The target is a universal stress protein from Escherichia.

Target sequence: MTYKNILVAVSNNDEDNTLLKKAYEMAKNFNAGLTAIHIDEGLSHLYPGVYSHFSEEMFDGLKNASDRRLVDRLKDFKNIRLRIEQGTIPETLLSLVQEEGFDLLICGHHHTFINRLMPAYRGLINKSAADLLIIPLSDE

Starting nanobody, numbered sequentially along the chain: EVQLVESGGGLVQAGGSLRLSCVASGITLSGLILAWYRQPPGNERDWVATIYEDIPVYADSVKGRFTVSRDNAKNTLYLQMNSLEPEDTATYYCWDATNNIWGQGTLVTVSS

Here is the predicted structure of the unmutated complex.
């Protein structure tokens, strides 16, 4: 069995280090492409026009700092592509898997995250969708 | 009932330091987008600093002088203000941007 195009979902925090290391070694062992994706689910709540005190300076600052931290985390991994998307984690993640030909999706395990992901993933399991690898992480 | 309560304001001389606290009750601050705003006398509220996922960002006017932080165990948002200038005189508000909830404010007066 061989993988060609691996997607790893990262949270832009210290848990990412374990997840990225495992995904990188798997991609290397299979000679596969590796893409890291981060979905800015929290920032989606700052949609312009929804909050009376929205500040463009605040939003741009948060987005730029978040992006820079993730780029810095990835700098030691050669040949890894980075995707940063807005949206909800289940829908955005599974849409990309289906549309862009990923054959392996690697996720960290958090009880709440899995409960959100698995209902949406259930519809994709039998459609030549990616394999799902769940890596146990510390919840603390 | 959800409340955000600021404290730590007061009178301080220019060049001095002050630490503001915002204690939350009825809501957990972890995971929220939290901000400090300030309203100078006779003016509109201006953004000061925001923290989300331990990423702090600052308005240009306070960079290098102010530090925002959060202590999840104490359910408290902080603003450390150093090198204060008279232009920093304002009522300071904490804001839960995720749920659009404001505190009542704490007054900071910086004398020259």
């Amino acid at each position: 069995m061989t993988y060609k195009n691996i997607l790893v979902a990262v949270s832009n925090n210290d848990e990412d280090n374990t997840l990225l290391k495992k995904a990188y070694e798997m991609a290397k062992n299979f000679n596969a492409g590796l893409t890291a994706i981060h979905i800015d689910e929290g920032l989606s709540h700052l949609y312009p026009g929804v909050y009376s005190h929205f500040s463009e300076e605040m939003f741009d600052g948060l987005k730029n700092a978040s992006d820079r931290r993730l780029v810095d985390r990835l700098k030691d991994f050669k040949n890894i592509r980075l995707r940063i998307e807005q949206g909800t984690i289940p829908e955005t993640l599974l849409s990309l898997v289906q549309e862009e030909g990923f054959d392996l999706l690697i996720c960290g395990h958090h009880h709440t995250f899995i409960n959100r992901l698995m209902p949406a993933y259930r519809g994709l399991i039998n459609k030549s969708a990616a394999d799902l690898l769940i890596i146990p992480l510390s919840d603390e | 009932e959800v409340q955000l309560v600021e404290s730590g304001g007061g009178l301080v001389q220019a060049g001095g330091s002050l630490r503001l606290s915002c204690v939350a009750s009825g809501i957990t601050l972890s995971g929220l987008i939290l901000a400090w705003y300030r309203q100078p006398p006779g003016n509109e509220r201006d953004w000061v600093a925001t923290i989300y996922e331990d990423i702090p960002v600052y308005a240009d006017s306070v960079k290098g002088r102010f530090t925002v932080s959060r202590d999840n165990a104490k359910n408290t948002l902080y603003l450390q203000m150093n090198s204060l200038e008279p232009e920093d005189t304002a009522t300071y508000y904490c804001w839960d941007a995720t749920n659009n909830i404001w505190g009542q404010g704490t007054l900071v007066t910086v004398s020259s």

Every structure and outcome here comes from a structure prediction model, and nobody has measured binding.

## Candidate 1: CDR2 and CDR3

We begin with four replacements in the binder, Y52N, D54A, A59I and N100G, which together are computed to be unfavorable. The model cannot place either the starting nanobody or this candidate reliably on the target, so we have no contacts to explain the difference. The starting sequence remains our working design.

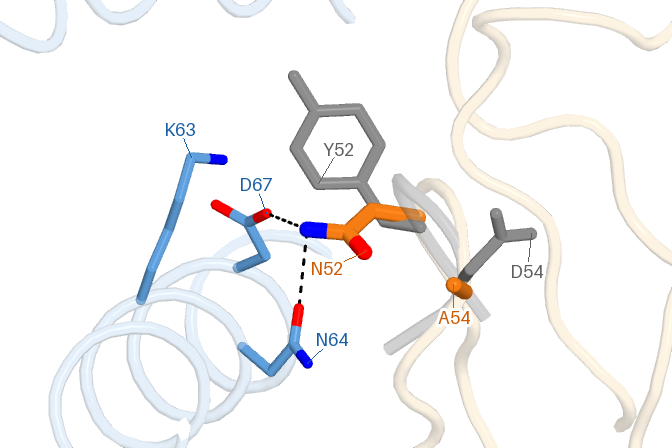
Y52N and D54A near target K63, N64 and D67, with the old binder laid onto the new pose; old side chains are gray, new ones orange and target residues blue. The close-ups each come from a single predicted structure, whose polar contacts are dashed; the discussion ignores those that don't recur across predictions.

## Candidate 2: position 55

Next comes I55V in the binder's CDR2, and it is computed to be unfavorable. Valine keeps isoleucine's branched shape with one carbon fewer. With placement uncertain before and after, we cannot say what that carbon touches, and we keep isoleucine.

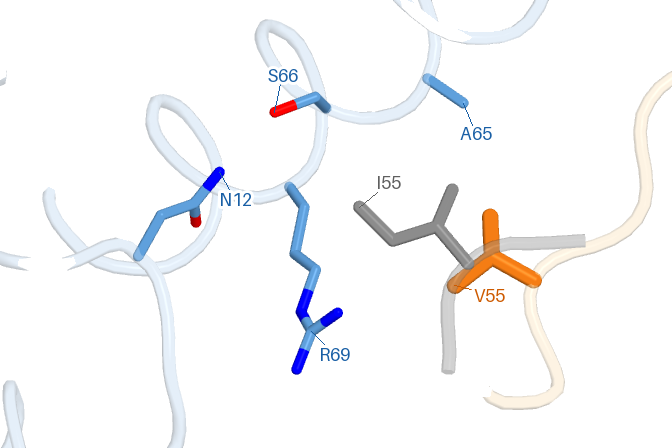
I55V with target N12, A65, S66 and R69.

## Candidate 3: position 97

For A97F, in CDR3, the computed effect is unfavorable. A large aromatic ring offers much more hydrophobic surface than alanine, yet the nanobody still finds no dependable position on the target. Alanine stays.

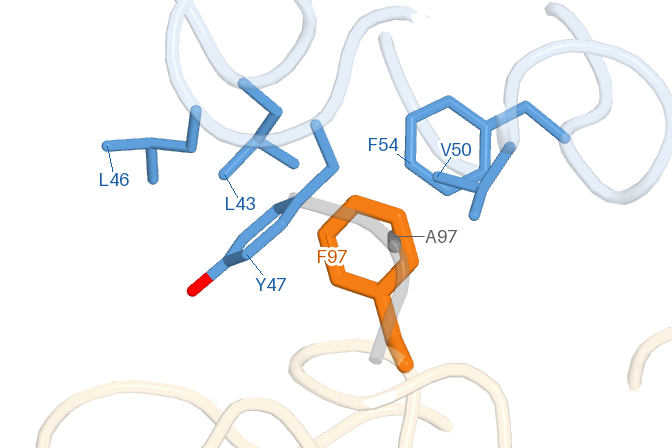
A97F with target L43, L46, Y47, V50 and F54.

## Candidate 4: all three loops

L29D, Y52I, A97T and T98Q are computed to be unfavorable as a group. They put a charge into CDR1, take a ring out of CDR2 and make CDR3 more polar. The binding geometry remains unresolved, so we cannot single out a cause, and none is kept.

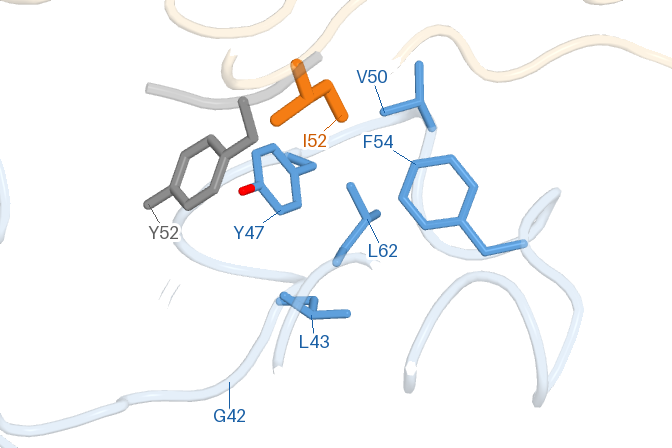
Y52I with target G42, L43, Y47, V50, F54 and L62.

## Candidate 5: positions 50 and 54

Pairing T50E with D54N gives a candidate that is computed to be unfavorable. In effect, a negative charge moves from one part of CDR2 to another. There are still no trustworthy contacts to interpret, and we stay with the starting sequence.

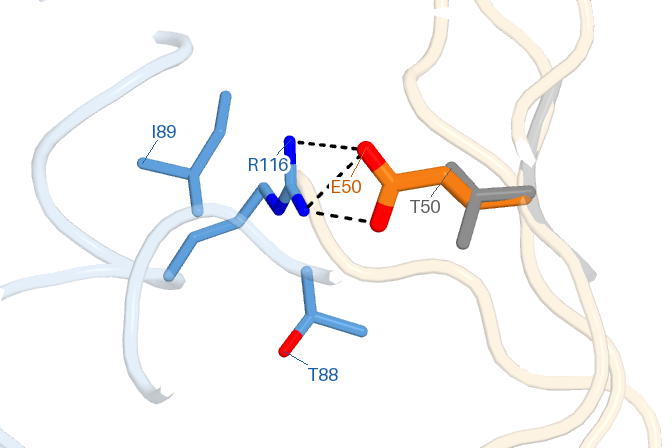
T50E near target T88, I89 and R116, with the old binder laid onto the new pose.

## Candidate 6: positions 54 and 55

Now take D54G with I55L. This pair is computed to be favorable, and for the first time the nanobody settles into a credible pose. Binder L55 rests against A65, S66 and R69 on a target helix. Leucine plausibly suits that surface, where two small residues leave room beside the hydrocarbon stem of an arginine.

Binder G54 makes no consistent contact with the target. It may help by removing a charge or letting CDR2 bend differently, but we cannot divide the credit between the replacements. Both enter the working design.

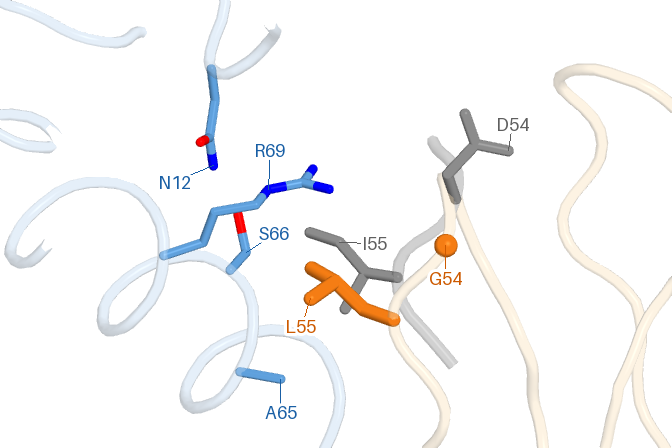
I55L and D54G with target N12, A65, S66 and R69.

## Candidate 7: position 52

On its own, Y52Q is computed to be strongly unfavorable. In the working design, the binder's tyrosine lies against target L43; with glutamine, the model loses its reliable placement altogether. The likely reason is that a flexible, polar amide cannot cover a leucine the way a broad ring does. We keep Y52.

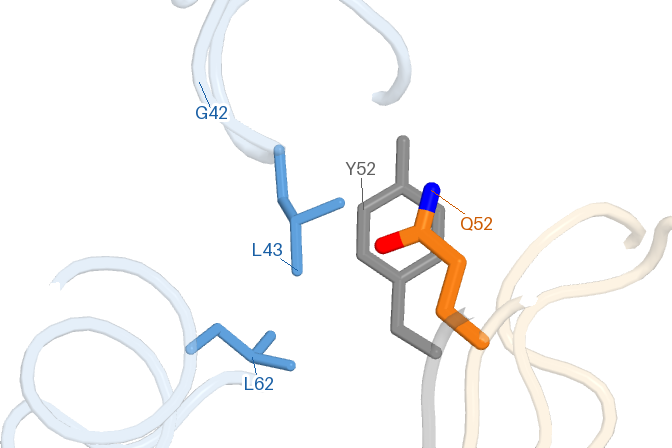
Y52Q with target G42, L43 and L62.

## Candidate 8: positions 58 and 97

Y58F together with A97L is computed to be about neutral. Binder residue 58 only grazes target E57, with or without its hydroxyl. At binder position 97, alanine just brushes target L46 and Y51, whereas leucine presses against both, reaches target M58 and makes a backbone hydrogen bond with Y51.

Meanwhile, binder I33 loses its contact with target L46. The candidate may therefore be trading one hydrophobic contact for another, and the working design is unchanged.

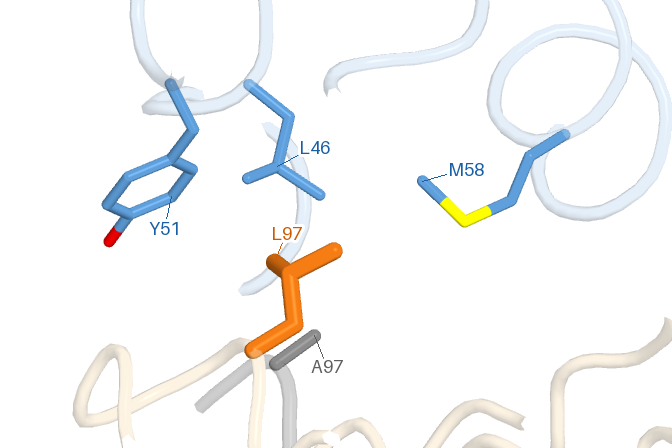
A97L with target L46, Y51 and M58.

## Candidate 9: positions 50, 52, 55 and 100

The combination of T50D, Y52F, L55R and N100W is computed to be unfavorable by a wide margin. All four original residues touch the target: T50 meets M58 and L62, Y52 meets L43, L55 meets A65, S66 and R69, and N100 meets Y51. Afterward, no pose can be trusted.

Aspartate would bring a charge against two hydrophobic side chains, and arginine would face the target's own R69. Either could be costly, though neither is isolated here. We discard all four.

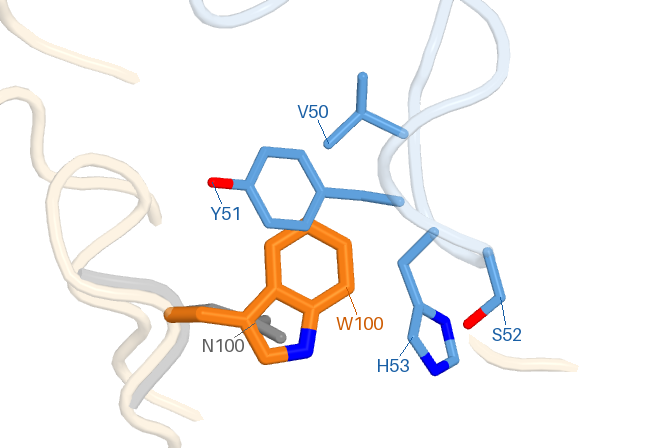
N100W near target V50, Y51, S52 and H53, with the variant laid onto the earlier design's pose.

## Candidate 10: position 100

Here the only replacement is N100T, and its computed effect is strongly unfavorable. The binder's asparagine sits against target Y51, while the threonine version cannot be placed with confidence. Both residues are small and polar, so this contact does not readily explain such a large loss. Perhaps asparagine's flat amide fits the ring better, or supports the shape of CDR3. N100 stays.

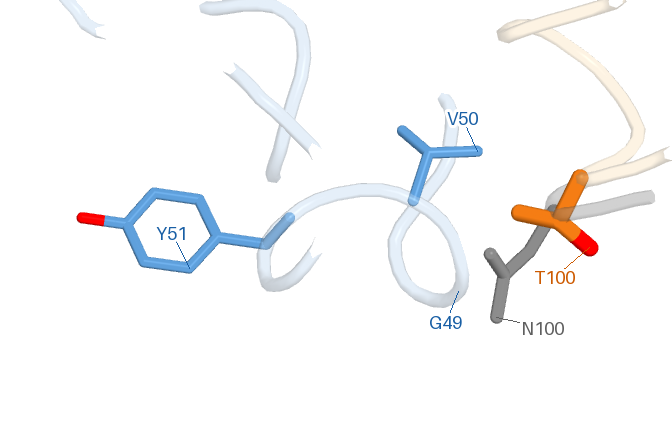
N100T with target G49, V50 and Y51.

## Candidate 11: positions 50 and 55

Two aromatic replacements, T50Y and L55H, are jointly computed to be very unfavorable. Binder T50 had been nestled against target M58 and L62, and binder L55 against target A65, S66 and R69; now the whole arrangement becomes uncertain. Rigid rings may fit poorly this close to the helix, but we cannot tell which is responsible. Neither goes forward.

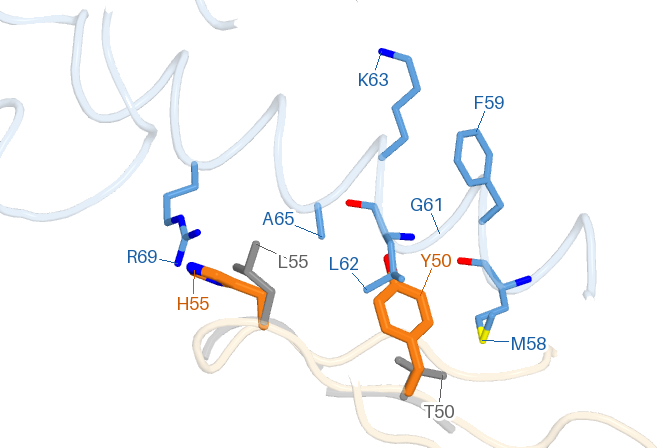
T50Y and L55H near target M58, F59, G61, L62, K63, A65 and R69, with the variant laid onto the earlier design's pose.

## Candidate 12: position 55

What about L55D alone? It is computed to be strongly unfavorable. You might expect aspartate to pair with target R69, but the leucine's contacts with target A65, S66 and R69 give way to no dependable interface at all. This suggests that the site rewards nonpolar coverage more than an opposite charge, and we retain leucine.

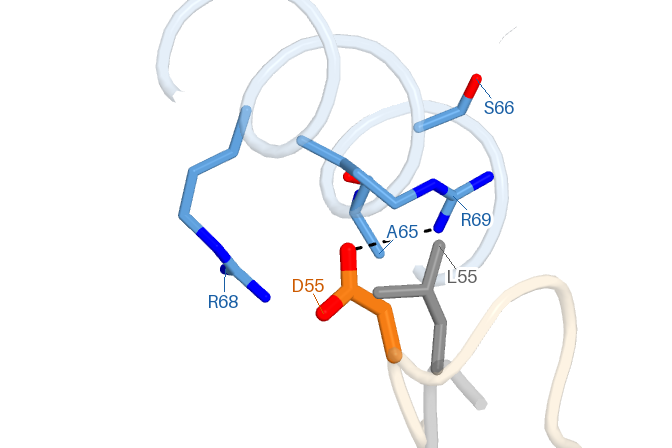
L55D with target A65, S66, R68 and R69.

## Candidate 13: position 50

The single replacement T50V is computed to be favorable. Valine has nearly the shape of threonine, with a methyl in place of the hydroxyl, and it touches the same target residues, M58 and L62. Both are hydrophobic, so the gain plausibly comes from no longer holding a polar group against them.

The surrounding interface shifts too. Binder Y37, Y52 and W95 gain contacts with target M58, L62 and H53, respectively. Binder R45 and W47 lose theirs with target H53 and S55, and a backbone hydrogen bond between binder D60 and target E57 disappears. V50 joins the working design.

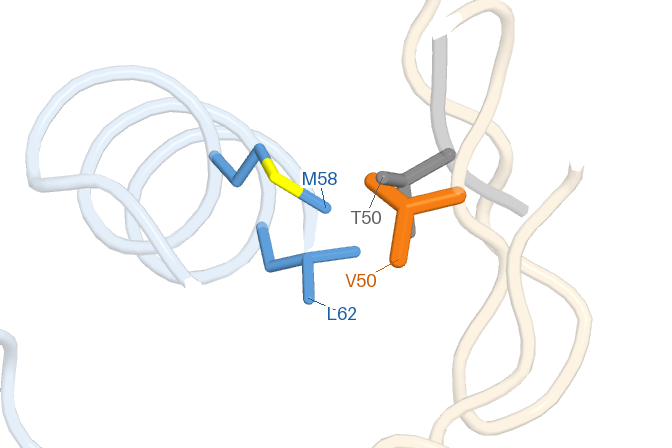
T50V with target M58 and L62.

## Candidate 14: positions 33, 55, 97 and 98

Taken together, I33L, L55Q, A97P and T98A are computed to be heavily unfavorable. Beforehand, binder I33 contacts target L43 and L46, and binder L55 covers its helical patch. Binder A97 and T98 lightly touch target L46 and Y51, with A97 also brushing target F54.

The candidate has no reliable pose. A polar glutamine, a reshaped residue 33 or a proline constraining CDR3 could each contribute, and the whole set is dropped.

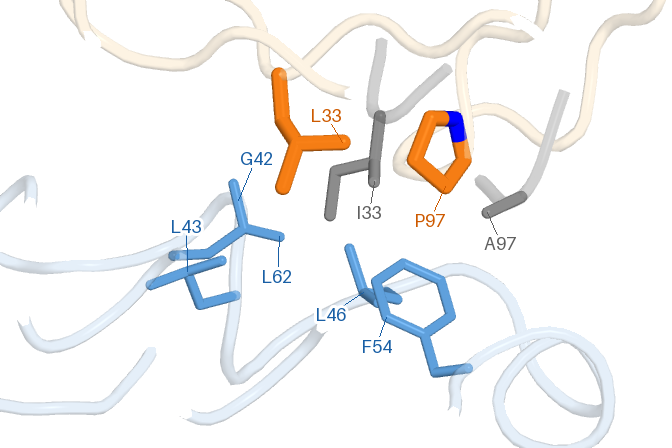
I33L and A97P with target G42, L43, L46, F54 and L62.

## Candidate 15: position 55

With L55Y, the computed outcome is strongly unfavorable. Leucine fits against target A65, S66 and R69, but with tyrosine the model no longer settles on a placement. Along with the aspartate result, this suggests that the site prefers a compact aliphatic side chain, and that extra surface in the form of a ring is no substitute. L55 remains.

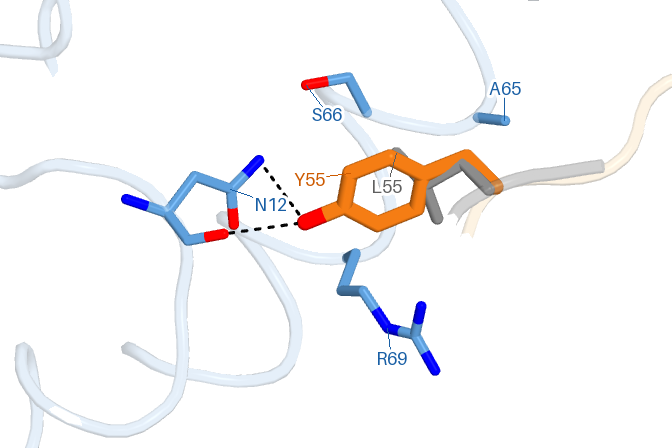
L55Y with target N12, A65, S66 and R69.

## Candidate 16: positions 55 and 97

L55I and A97V are computed to make little difference as a pair. Isoleucine keeps leucine's contacts with target A65, S66 and R69. Valine makes firmer contact with target L46, where alanine only skimmed L46, Y51 and F54. Binder R45 and W47 regain target H53 and S55, and W47 hydrogen-bonds to target E57.

The working design stays as it is, but notice that isoleucine is also the starting residue at 55. Its acceptance here hints that D54G mattered in candidate 6, although positions 50 and 97 have changed as well.

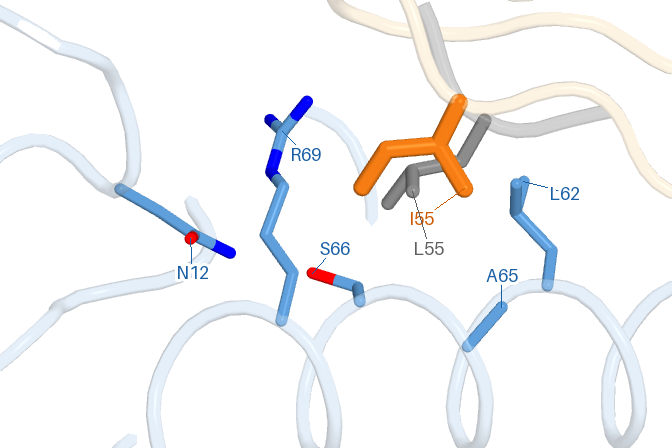
L55I with target N12, L62, A65, S66 and R69.

## Candidate 17: position 98

T98H is computed to be essentially neutral. Threonine has only glancing contact with target L46 and Y51, and histidine has the same with Y51 alone. Binder W95 gains a hydrogen bond to target H53, with no clear overall benefit. Position 98 seems to lie at the margin of the interface, and we keep threonine.

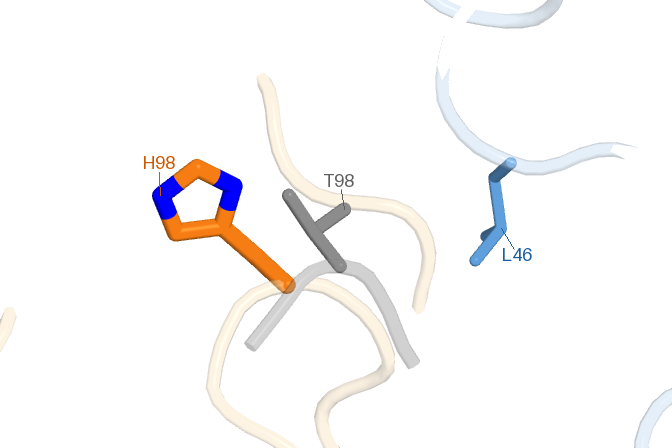
T98H with target L46.

## Candidate 18: positions 53, 55, 56 and 97

Now E53K, L55I, P56E and A97V go in together, and the set is computed to be favorable. Binder residue 53 keeps its backbone hydrogen bond with target R69, and as lysine it adds a salt bridge to target D40. Binder I55 reaches target L62 as well as A65, S66 and R69, and binder V97 firms up the contact with target L46. Binder residue 56 has no lasting target contact as either proline or glutamate.

Elsewhere, binder Y37 gains a hydrogen bond to the backbone of target S55, binder R45 and W47 meet target H53 and S55, and binder W95 lets go of H53.

Since L55I and A97V were about neutral as a pair, the gain probably involves E53K, P56E or both. The salt bridge makes E53K the more natural explanation, but it is never tested alone. All four are carried forward.

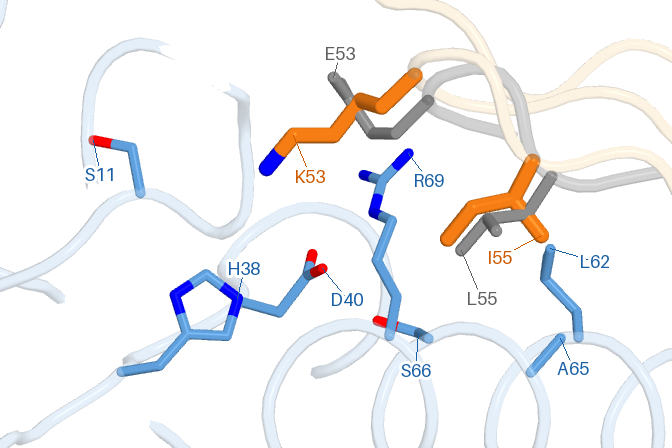
L55I and E53K with target S11, H38, D40, L62, A65, S66 and R69.

## The resulting design

Candidate 18 is the best design overall: EVQLVESGGGLVQAGGSLRLSCVASGITLSGLILAWYRQPPGNERDWVAVIYKGIEVYADSVKGRFTVSRDNAKNTLYLQMNSLEPEDTATYYCWDVTNNIWGQGTLVTVSS

It differs from the start by T50V, E53K, D54G, P56E and A97V, with position 55 back at isoleucine. It is computed to be far more favorable than the starting nanobody, although confidence in its predicted interface is only moderate.

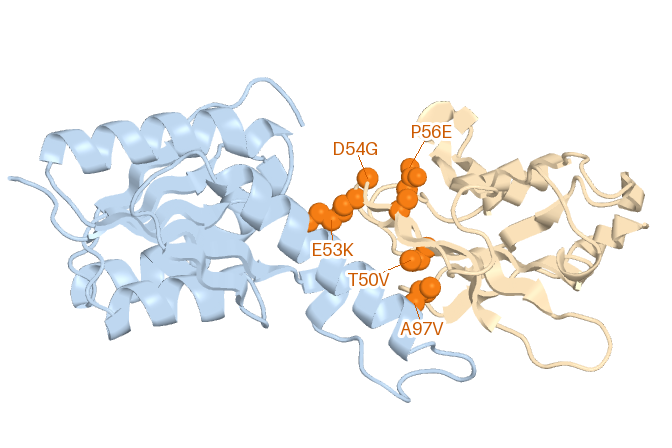
The whole final complex, with the target in pale blue, the binder in pale orange and side chains that differ from the start as orange spheres.

## What this target wants

The predictions favor a binder whose CDR2 covers the target's helical surface with compact hydrophobic side chains. That means valine at 50 against target M58 and L62, and leucine or isoleucine at 55 against target A65, S66 and R69, with glycine at 54 in every confidently placed design. They also favor tyrosine at binder 52, which contacts target L43 and L62 and hydrogen-bonds to target D40, and probably lysine at 53 to pair with that same aspartate.

The target's loop calls for hydrophobic and aromatic partners. Binder I33 and V97 meet L46, binder W95 meets Y51 and F54, and binder N100 also rests on Y51. The framework takes part too, with Y37, R45 and W102 around target H53, and W47 against target S55, E57 and M58. Binder D60 sits near the like-charged target E57, a possible weakness that remains untested.

The predictions argue against aspartate or tyrosine at binder 55, glutamine at 52 and threonine at 100. More tentatively, since these come only in combinations, they discourage charged or bulky residues at 50. Extra contacts at 97 and a histidine at 98 bring no clear computed gain, so the stronger case is for matching size and polarity along the target's helix.